Reading a nanobody interface on glutaredoxin, side chain by side chain

Here is the chemical problem. Our site on glutaredoxin puts an acid-rich stretch of helix beside strands bearing aromatic rings, threonines and scattered charges. A binder has to cover those rings without stranding the polar groups around them. When I describe an effect on binding, it comes from a calculation on a modelled structure, never from an experiment.

The target is: MSDFDQVPGEEPQVDERPRVTVYVKPSGKGLPVCQGCKATLRKLDEAGIPHNKIIVHDDHLELIDELKREATALGVACEMPFVHVYYPATTDETTWFGYQPDKINKLKEDHS

Our starting nanobody is: EVQLVESGGGLVQAGGSLRLSCVASGIDISYNPMAWYRQPPGNERDWVATIRFGAIYYADSVKGRFTVSRDNAKNTLYLQMNSLEPEDTATYYCWDSRNRIWGQGTLVTVSS

This is the structural model for those sequences.
């Protein structure tokens, strides 16, 4: 199983399932609460959508630059959370920033 | 002209190692979402690994044995393959998700 893959080990050798990764702000004492991050993770859990979580730290300079480039391409602010969905079978992918329950609802349709 | 060129394939005994390279020309793949796919003889192209947004995802069949890395200064993506098995025999392709370009492939043959 890959580090970010929640698919059980009983699946076929060819991995056809989409991969969902949620990028979030660090949390804990003395740090602001990312309400969008919490809402996104909760919505994914409630929808039964397997996903991985990556905490974006201030010193992850290359990742931060990559996220800023993606936000510019999407025409939005680079505000966490960031969600990336990858479809290995077709090489398609979808990304968004912020809490977007309509996109999560649509993603649930793709997983069924 | 724009192209991705894989190299480093060859014949290797089971348990051996190979390192594949994917060199881009005519485009800059630094920080691009990139992937490795493989096509076993007579079979469909299978996903191997993806690097995007600071994360590396592996297919279950290669996790722990294969490692993706890149050298942005050399405009090159790598696939280190260890503990090779006959089932790893395939033509290996790199994929640039941003520009939607496939490489030409490099053949890896693993003998028992």
């Amino acid at each position: 199983m890959s580090d970010f893959d929640q698919v059980p080990g009983e699946e076929p050798q060819v991995d056809e399932r989409p991969r969902v990764t949620v990028y979030v702000k660090p949390s804990g004492k003395g740090l602001p609460v990312c309400q969008g991050c919490k809402a996104t993770l909760r919505k994914l859990d409630e929808a039964g959508i397997p996903h991985n979580k990556i905490i974006v730290h201030d010193d992850h300079l290359e990742l931060i630059d990559e996220l800023k480039r993606e936000a510019t391409a999407l025409g939005v602010a680079c505000e966490m959370p960031f969600v990336h969905v990858y479809y290995p079978a077709t090489t398609d992918e979808t990304t968004w920033f912020g809490y977007q329950p309509d996109k999560i609802n649509k993603l649930k349709e793709d997983h069924s | 002209e724009v192209q991705l060129v894989e190299s480093g394939g060859g014949l290797v005994q089971a348990g051996g190692s190979l390192r594949l390279s994917c060199v881009a020309s005519g485009i800059d793949i630094s920080y691009n979402p990139m992937a490795w796919y493989r096509q076993p003889p007579g079979n469909e192209r299978d996903w191997v690994a993806t690097i995007r947004f600071g994360a590396i995802y592996y297919a279950d069949s290669v996790k722990g044995r294969f490692t993706v890395s890149r050298d942005n200064a050399k405009n090159t993506l790598y696939l280190q393959m260890n503990s090779l098995e006959p089932e790893d025999t395939a033509t290996y392709y790199c994929w640039d998700s941003r520009n939607r370009i496939w490489g030409q492939g490099t053949l890896v043959t693993v003998s028992s």

Numbering runs sequentially along each chain, not by an antibody scheme. At the outset, the binder's CDR2 loop lays Phe53 between the target's helix and strands, with Arg52 and Tyr57 nearby, while framework Trp47 rests on the target's Arg19, Tyr86 and Pro88. Each round mutates the best design so far, which I call the parent.

We begin in CDR3 with Ser97Pro, and predicted affinity goes sharply up. Serine grazes the target's Glu93, and proline merely grazes its Thr91. Elsewhere, the binder's Tyr31 gains contact with target Arg69 and its Tyr57 with target His84, while its Arg52 loses packing against target Glu93. Proline restricts the backbone, so it may help by shaping the loop. This becomes the parent.

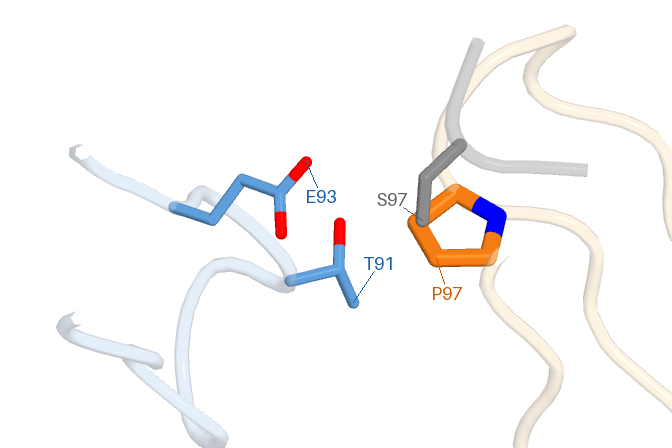
Ser97Pro beside the target's Thr91 and Glu93, with the old side chain gray, the new one orange and target residues blue. In every panel, a dashed line is a polar contact in that particular model; a bond that most other predictions lack is treated as absent in the text.

With Thr50Met in CDR2, the binder is predicted to fall far short of the parent. Both side chains pack against the target's strand residue Tyr86, but the binder's Tyr57 loses its contacts with target His84 and Arg19. The longer methionine may disturb that neighbor.

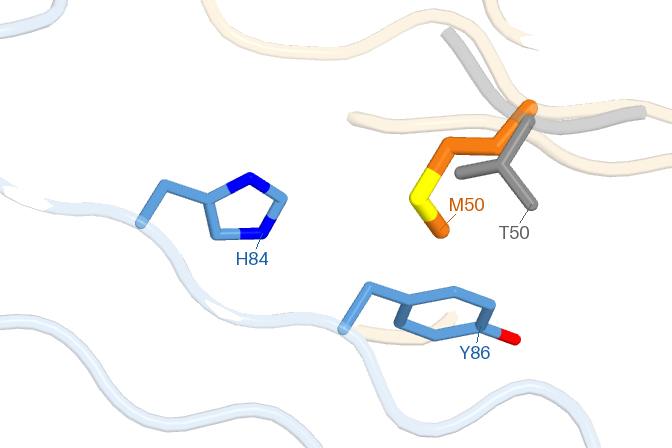
Thr50Met with the target's His84 and Tyr86.

Tyr31Arg, in CDR1, is worth a look: it leaves predicted binding about where it was. Tyrosine lies against the target's helix at Asp65 and Arg69. Arginine forms a salt bridge with the first but brings positive charge near the second, and the effects plausibly cancel. We keep tyrosine.

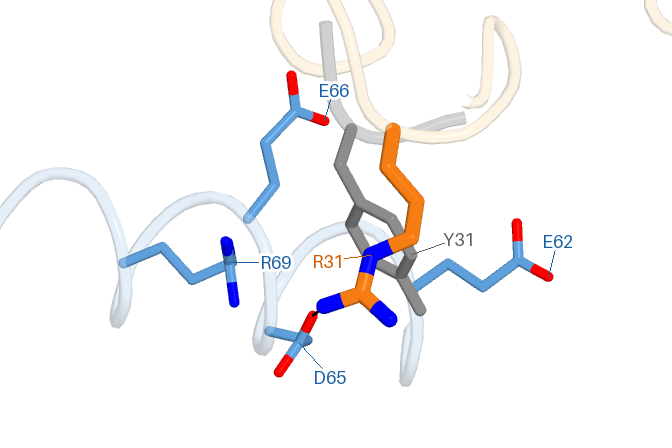
Tyr31Arg with the target's Glu62, Asp65, Glu66 and Arg69.

For Thr50Val together with Arg100Thr in CDR3, the prediction is a loss of affinity. Valine still meets the target's Tyr86, residue 100 gives up its glancing contact with target Thr91 and Asp92, and the binder shifts position. This round cannot apportion the loss between the mutations.

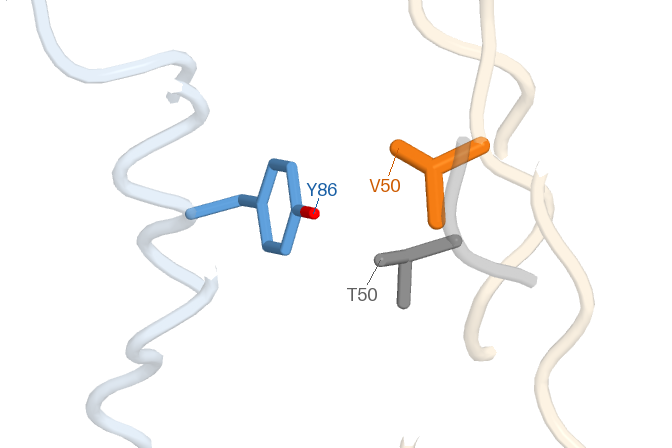
Thr50Val with the target's Tyr86.

Next comes Tyr57Arg in CDR2, and predicted affinity drops steeply. Tyrosine packs against the target's Arg19, Thr21 and His84, hydrogen bonding to the last two. The mutant cannot be placed reliably, so I can only suggest that losing the ring and putting a positive charge near target Arg19 both hurt.

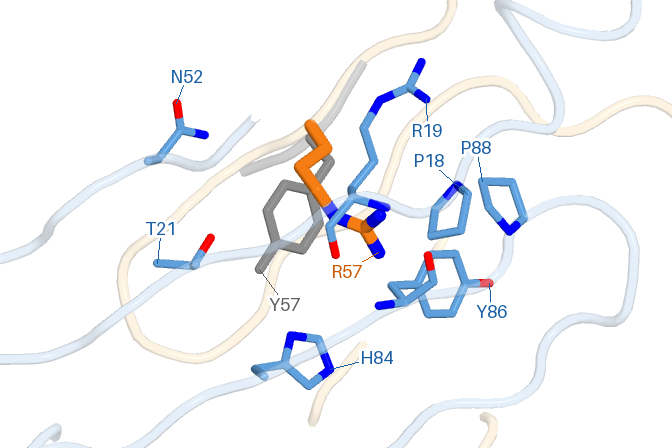
Tyr57Arg laid onto the parent's pose, near target residues including Arg19, Thr21, His84 and Tyr86.

Carrying Phe53Lys, the binder badly underperforms the parent in the calculation. Phenylalanine touches the target's Glu66, Leu67 and Glu70 on the helix and Tyr23, Phe82, His84 and Thr95 on the strands. No trustworthy model of the lysine complex emerges. Despite the nearby acids, a flexible, charged chain is probably a poor filling for this partly hydrophobic space.

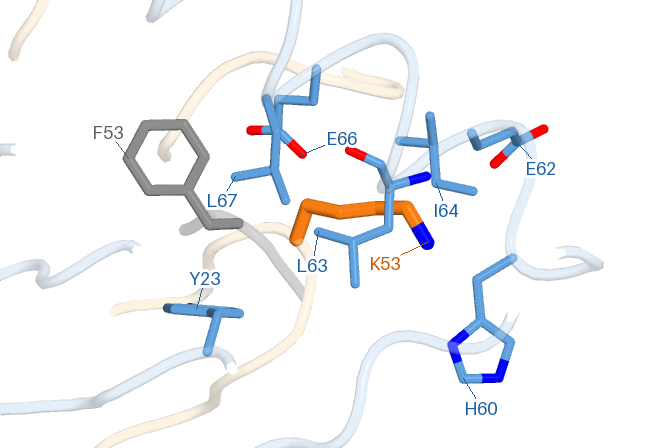
Phe53Lys laid onto the parent's pose, near target residues including Tyr23, Leu63, Glu66 and Leu67.

Consider Tyr31Lys with Ala59Arg in CDR2, a pair that hardly moves predicted binding. Lysine only brushes the target's Arg69, giving up tyrosine's packing, while arginine turns alanine's faint contact with target Asp15 into a salt bridge. These may offset each other, or neither may matter much. The parent stays.

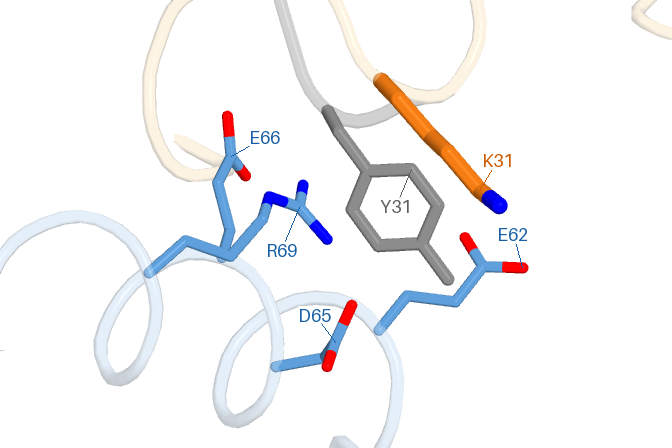
Tyr31Lys with the target's Glu62, Asp65, Glu66 and Arg69.

For Pro97Thr, the computed outcome is a large loss of affinity. Proline skims the target's Thr91, and threonine skims that residue plus Tyr86 and Glu93. Such light contacts explain little, but the result fits the idea that proline helps through loop shape.

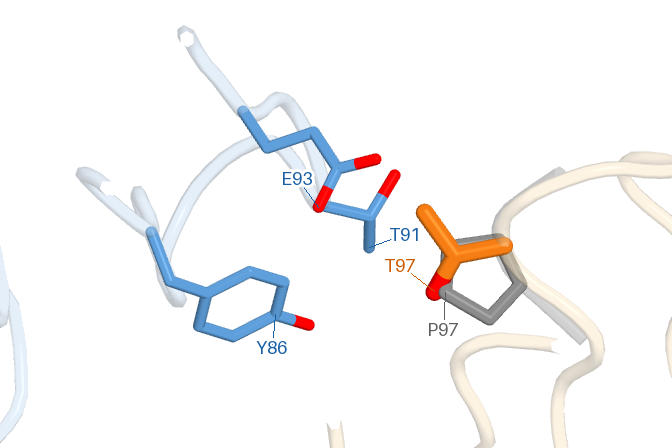
Pro97Thr with the target's Tyr86, Thr91 and Glu93.

At Ala59His, predicted affinity reads flat. Histidine packs on the target's Asp15, where alanine hardly reaches Asp15 or Arg19. Extra contact here seems to buy little, so alanine remains.

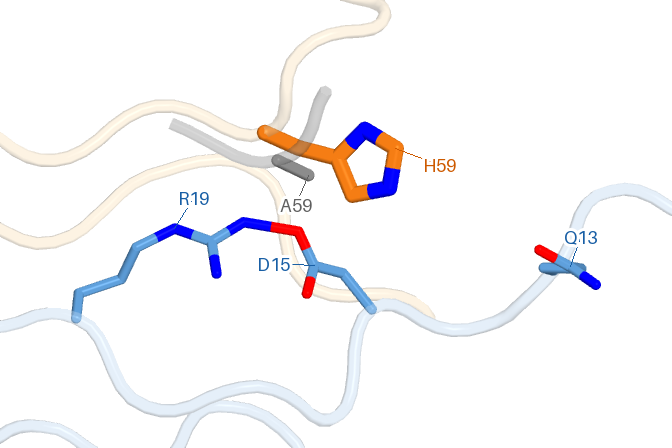
Ala59His with the target's Gln13, Asp15 and Arg19.

With Thr50Val alone, the binder is expected to trail the parent by a wide margin. Packing on target Tyr86 persists, and the binder's Trp95 gains a hydrogen bond to the backbone of target Thr91, but the binder's Tyr57 again loses target His84. Valine is nearly threonine's size, so bulk cannot be the whole story; the hydroxyl probably matters.

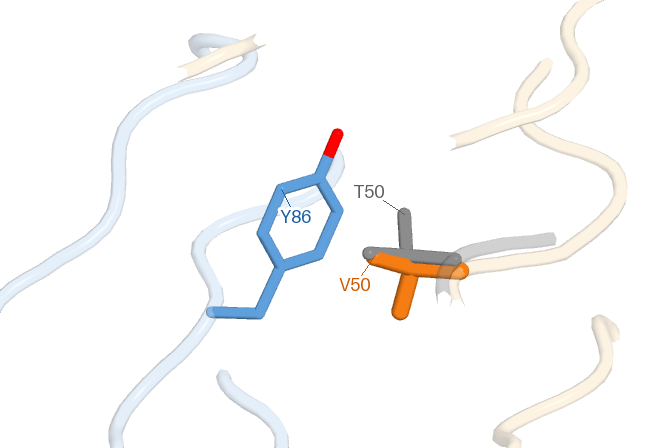
Thr50Val with the target's Tyr86.

Gly54Met, in CDR2, also deserves a look: it severely impairs predicted binding. Glycine sits just within reach of the target's Ile54, Leu63 and Glu66, and the mutant finds no dependable placement. There may be no room for methionine, or the loop may need glycine's backbone freedom.

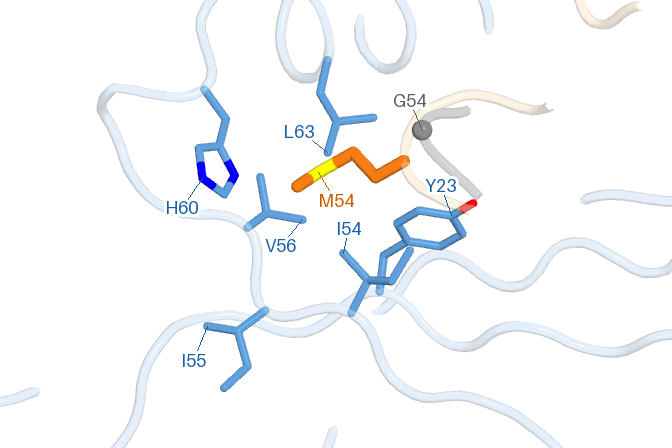
Gly54Met laid onto the parent's pose, near target residues including Tyr23, Ile54 and Leu63.

For Arg52Leu with Phe53Pro, the forecast is a heavy loss of affinity. The binder's arginine forms salt bridges with target Glu66, Glu70 and Glu93, and both original residues make backbone hydrogen bonds to target Tyr23. The pair removes the charge, the ring and a backbone NH at once. With no reliable model of the complex, we cannot single out a cause.

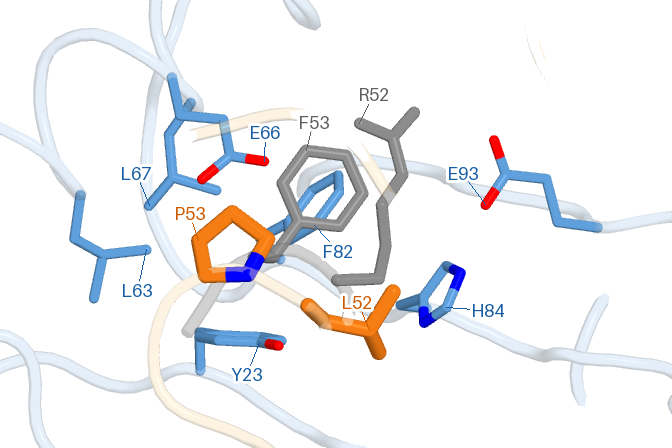
Arg52Leu and Phe53Pro laid onto the parent's pose, near target residues including Tyr23, Glu66, Phe82, His84 and Glu93.

Now Tyr57Ile, and predicted affinity goes down. Isoleucine packs against the target's Arg19 and Tyr86 but loses tyrosine's packing and hydrogen bonds at target Thr21 and His84. Hydrophobic contact alone apparently cannot replace a ring tipped with a hydroxyl.

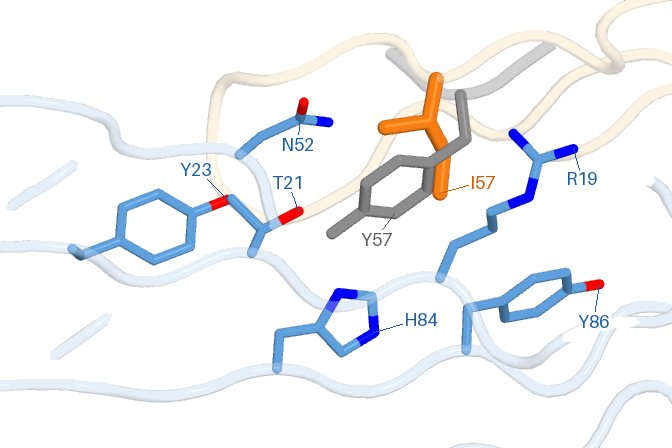
Tyr57Ile with the target's Arg19, Thr21, His84 and Tyr86.

With Pro33Leu in CDR1 and framework Trp95Asn in place, the binder is predicted to outperform the parent. Proline makes no lasting contact, whereas leucine reaches the target's Tyr86 and Glu93. Asparagine gives up tryptophan's packing on target Thr91. Meanwhile the binder's Thr50 gains a hydrogen bond to target Tyr86, and its Phe53 loses target Leu67. Fuller coverage of Tyr86 is a plausible reason, but neither mutation is tested alone. Both go forward.

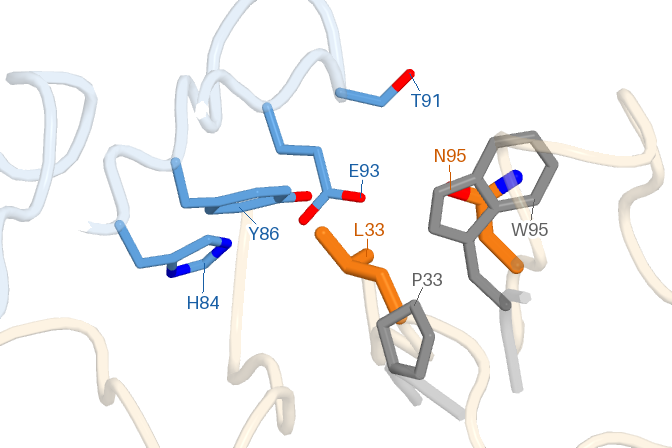
Pro33Leu and Trp95Asn with the target's His84, Tyr86, Thr91 and Glu93.

Look next at Thr50His, which greatly weakens predicted binding. Histidine packs against the target's Arg19 and Tyr86 but loses threonine's hydrogen bond to Tyr86. The binder moves: its Trp47 leaves target Tyr86, its Phe53 trades target Glu70 for Leu63, and its Tyr31 trades target Arg69 for Glu62. Taken with methionine and valine, this suggests a position needing both small size and a hydroxyl.

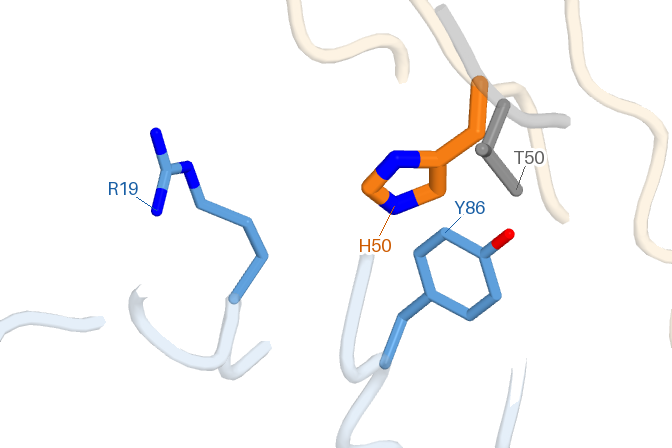
Thr50His with the target's Arg19 and Tyr86.

For Pro97Arg, the prediction is essentially no change in affinity. Proline now packs on the target's Thr91; arginine does too, adding hydrogen bonds to it and a salt bridge with target Asp92. Perhaps these bonds, which serine and threonine lack, make up for lost rigidity. We keep proline.

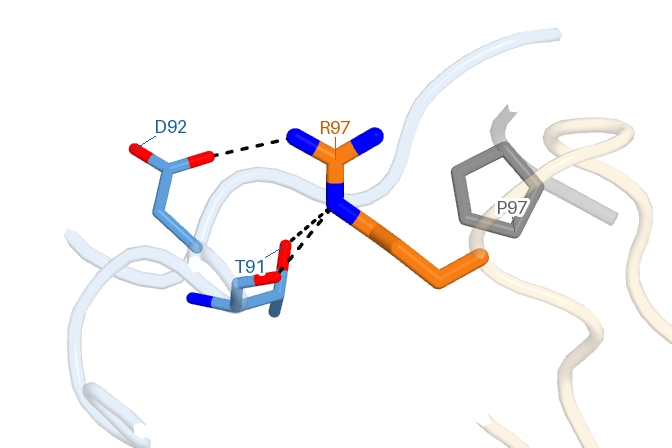
Pro97Arg with the target's Thr91 and Asp92.

With Ile56Thr in CDR2, predicted affinity goes up. Isoleucine has no persistent target contact, and threonine only grazes target Asn52. The binder even loses the salt bridge from its Arg52 to target Glu70 and a backbone hydrogen bond from its Asp60 to target Asp15. The contacts do not explain the gain, but the mutation is kept.

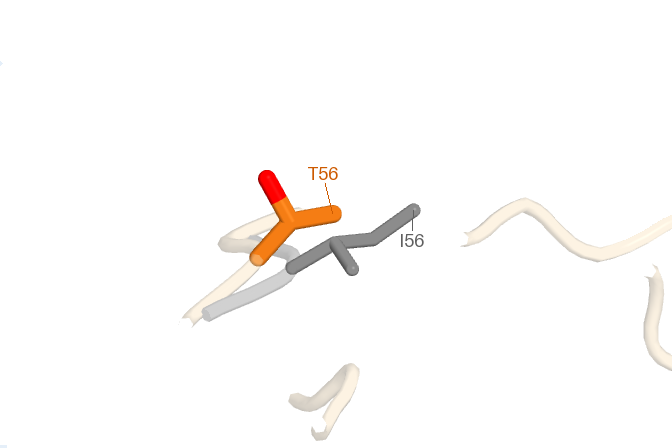
Ile56Thr, with no target residue close enough to be drawn.

That gives our best design, carrying Pro33Leu, Ile56Thr, Trp95Asn and Ser97Pro. It has a confidently modelled interface and is predicted to bind far better than the starting nanobody.

Its sequence is: EVQLVESGGGLVQAGGSLRLSCVASGIDISYNLMAWYRQPPGNERDWVATIRFGATYYADSVKGRFTVSRDNAKNTLYLQMNSLEPEDTATYYCNDPRNRIWGQGTLVTVSS

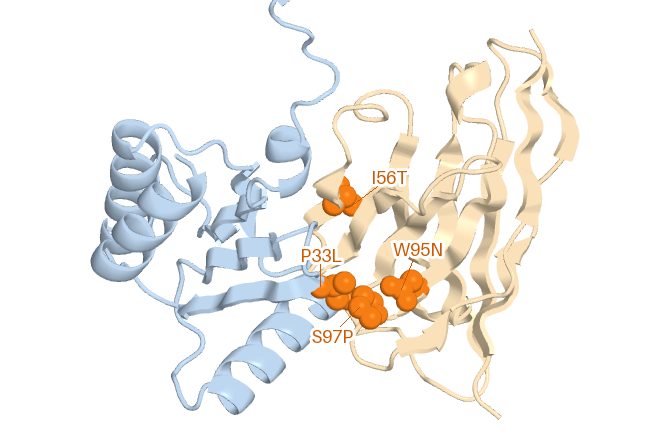
The final complex, with the target pale blue, the binder pale orange and side chains that differ from the start as orange spheres.

So what does this target want? The predictions favor a CDR2 core with an aromatic ring at binder position 53 between helix and strands, glycine at 54, and tyrosine at 57 hydrogen bonding to target Thr21 and His84. Arginine at 52 pairs with target Glu66 and Glu93, though it is never mutated alone. Around target Tyr86, they favor the binder's small, hydroxyl-bearing Thr50, alongside Trp47 and Leu33, the leucine supported only in combination with Asn95. They also favor threonine over isoleucine at binder position 56 and proline at 97, where arginine does about as well.

Binder positions 31 and 59 look tolerant, and new salt bridges there bring no evident net gain. What the predictions warn against is replacing the rings at 53 or 57, especially with positive charges, putting bulk at 54, swapping Thr50 for something larger or nonpolar, and leaving serine or threonine at 97.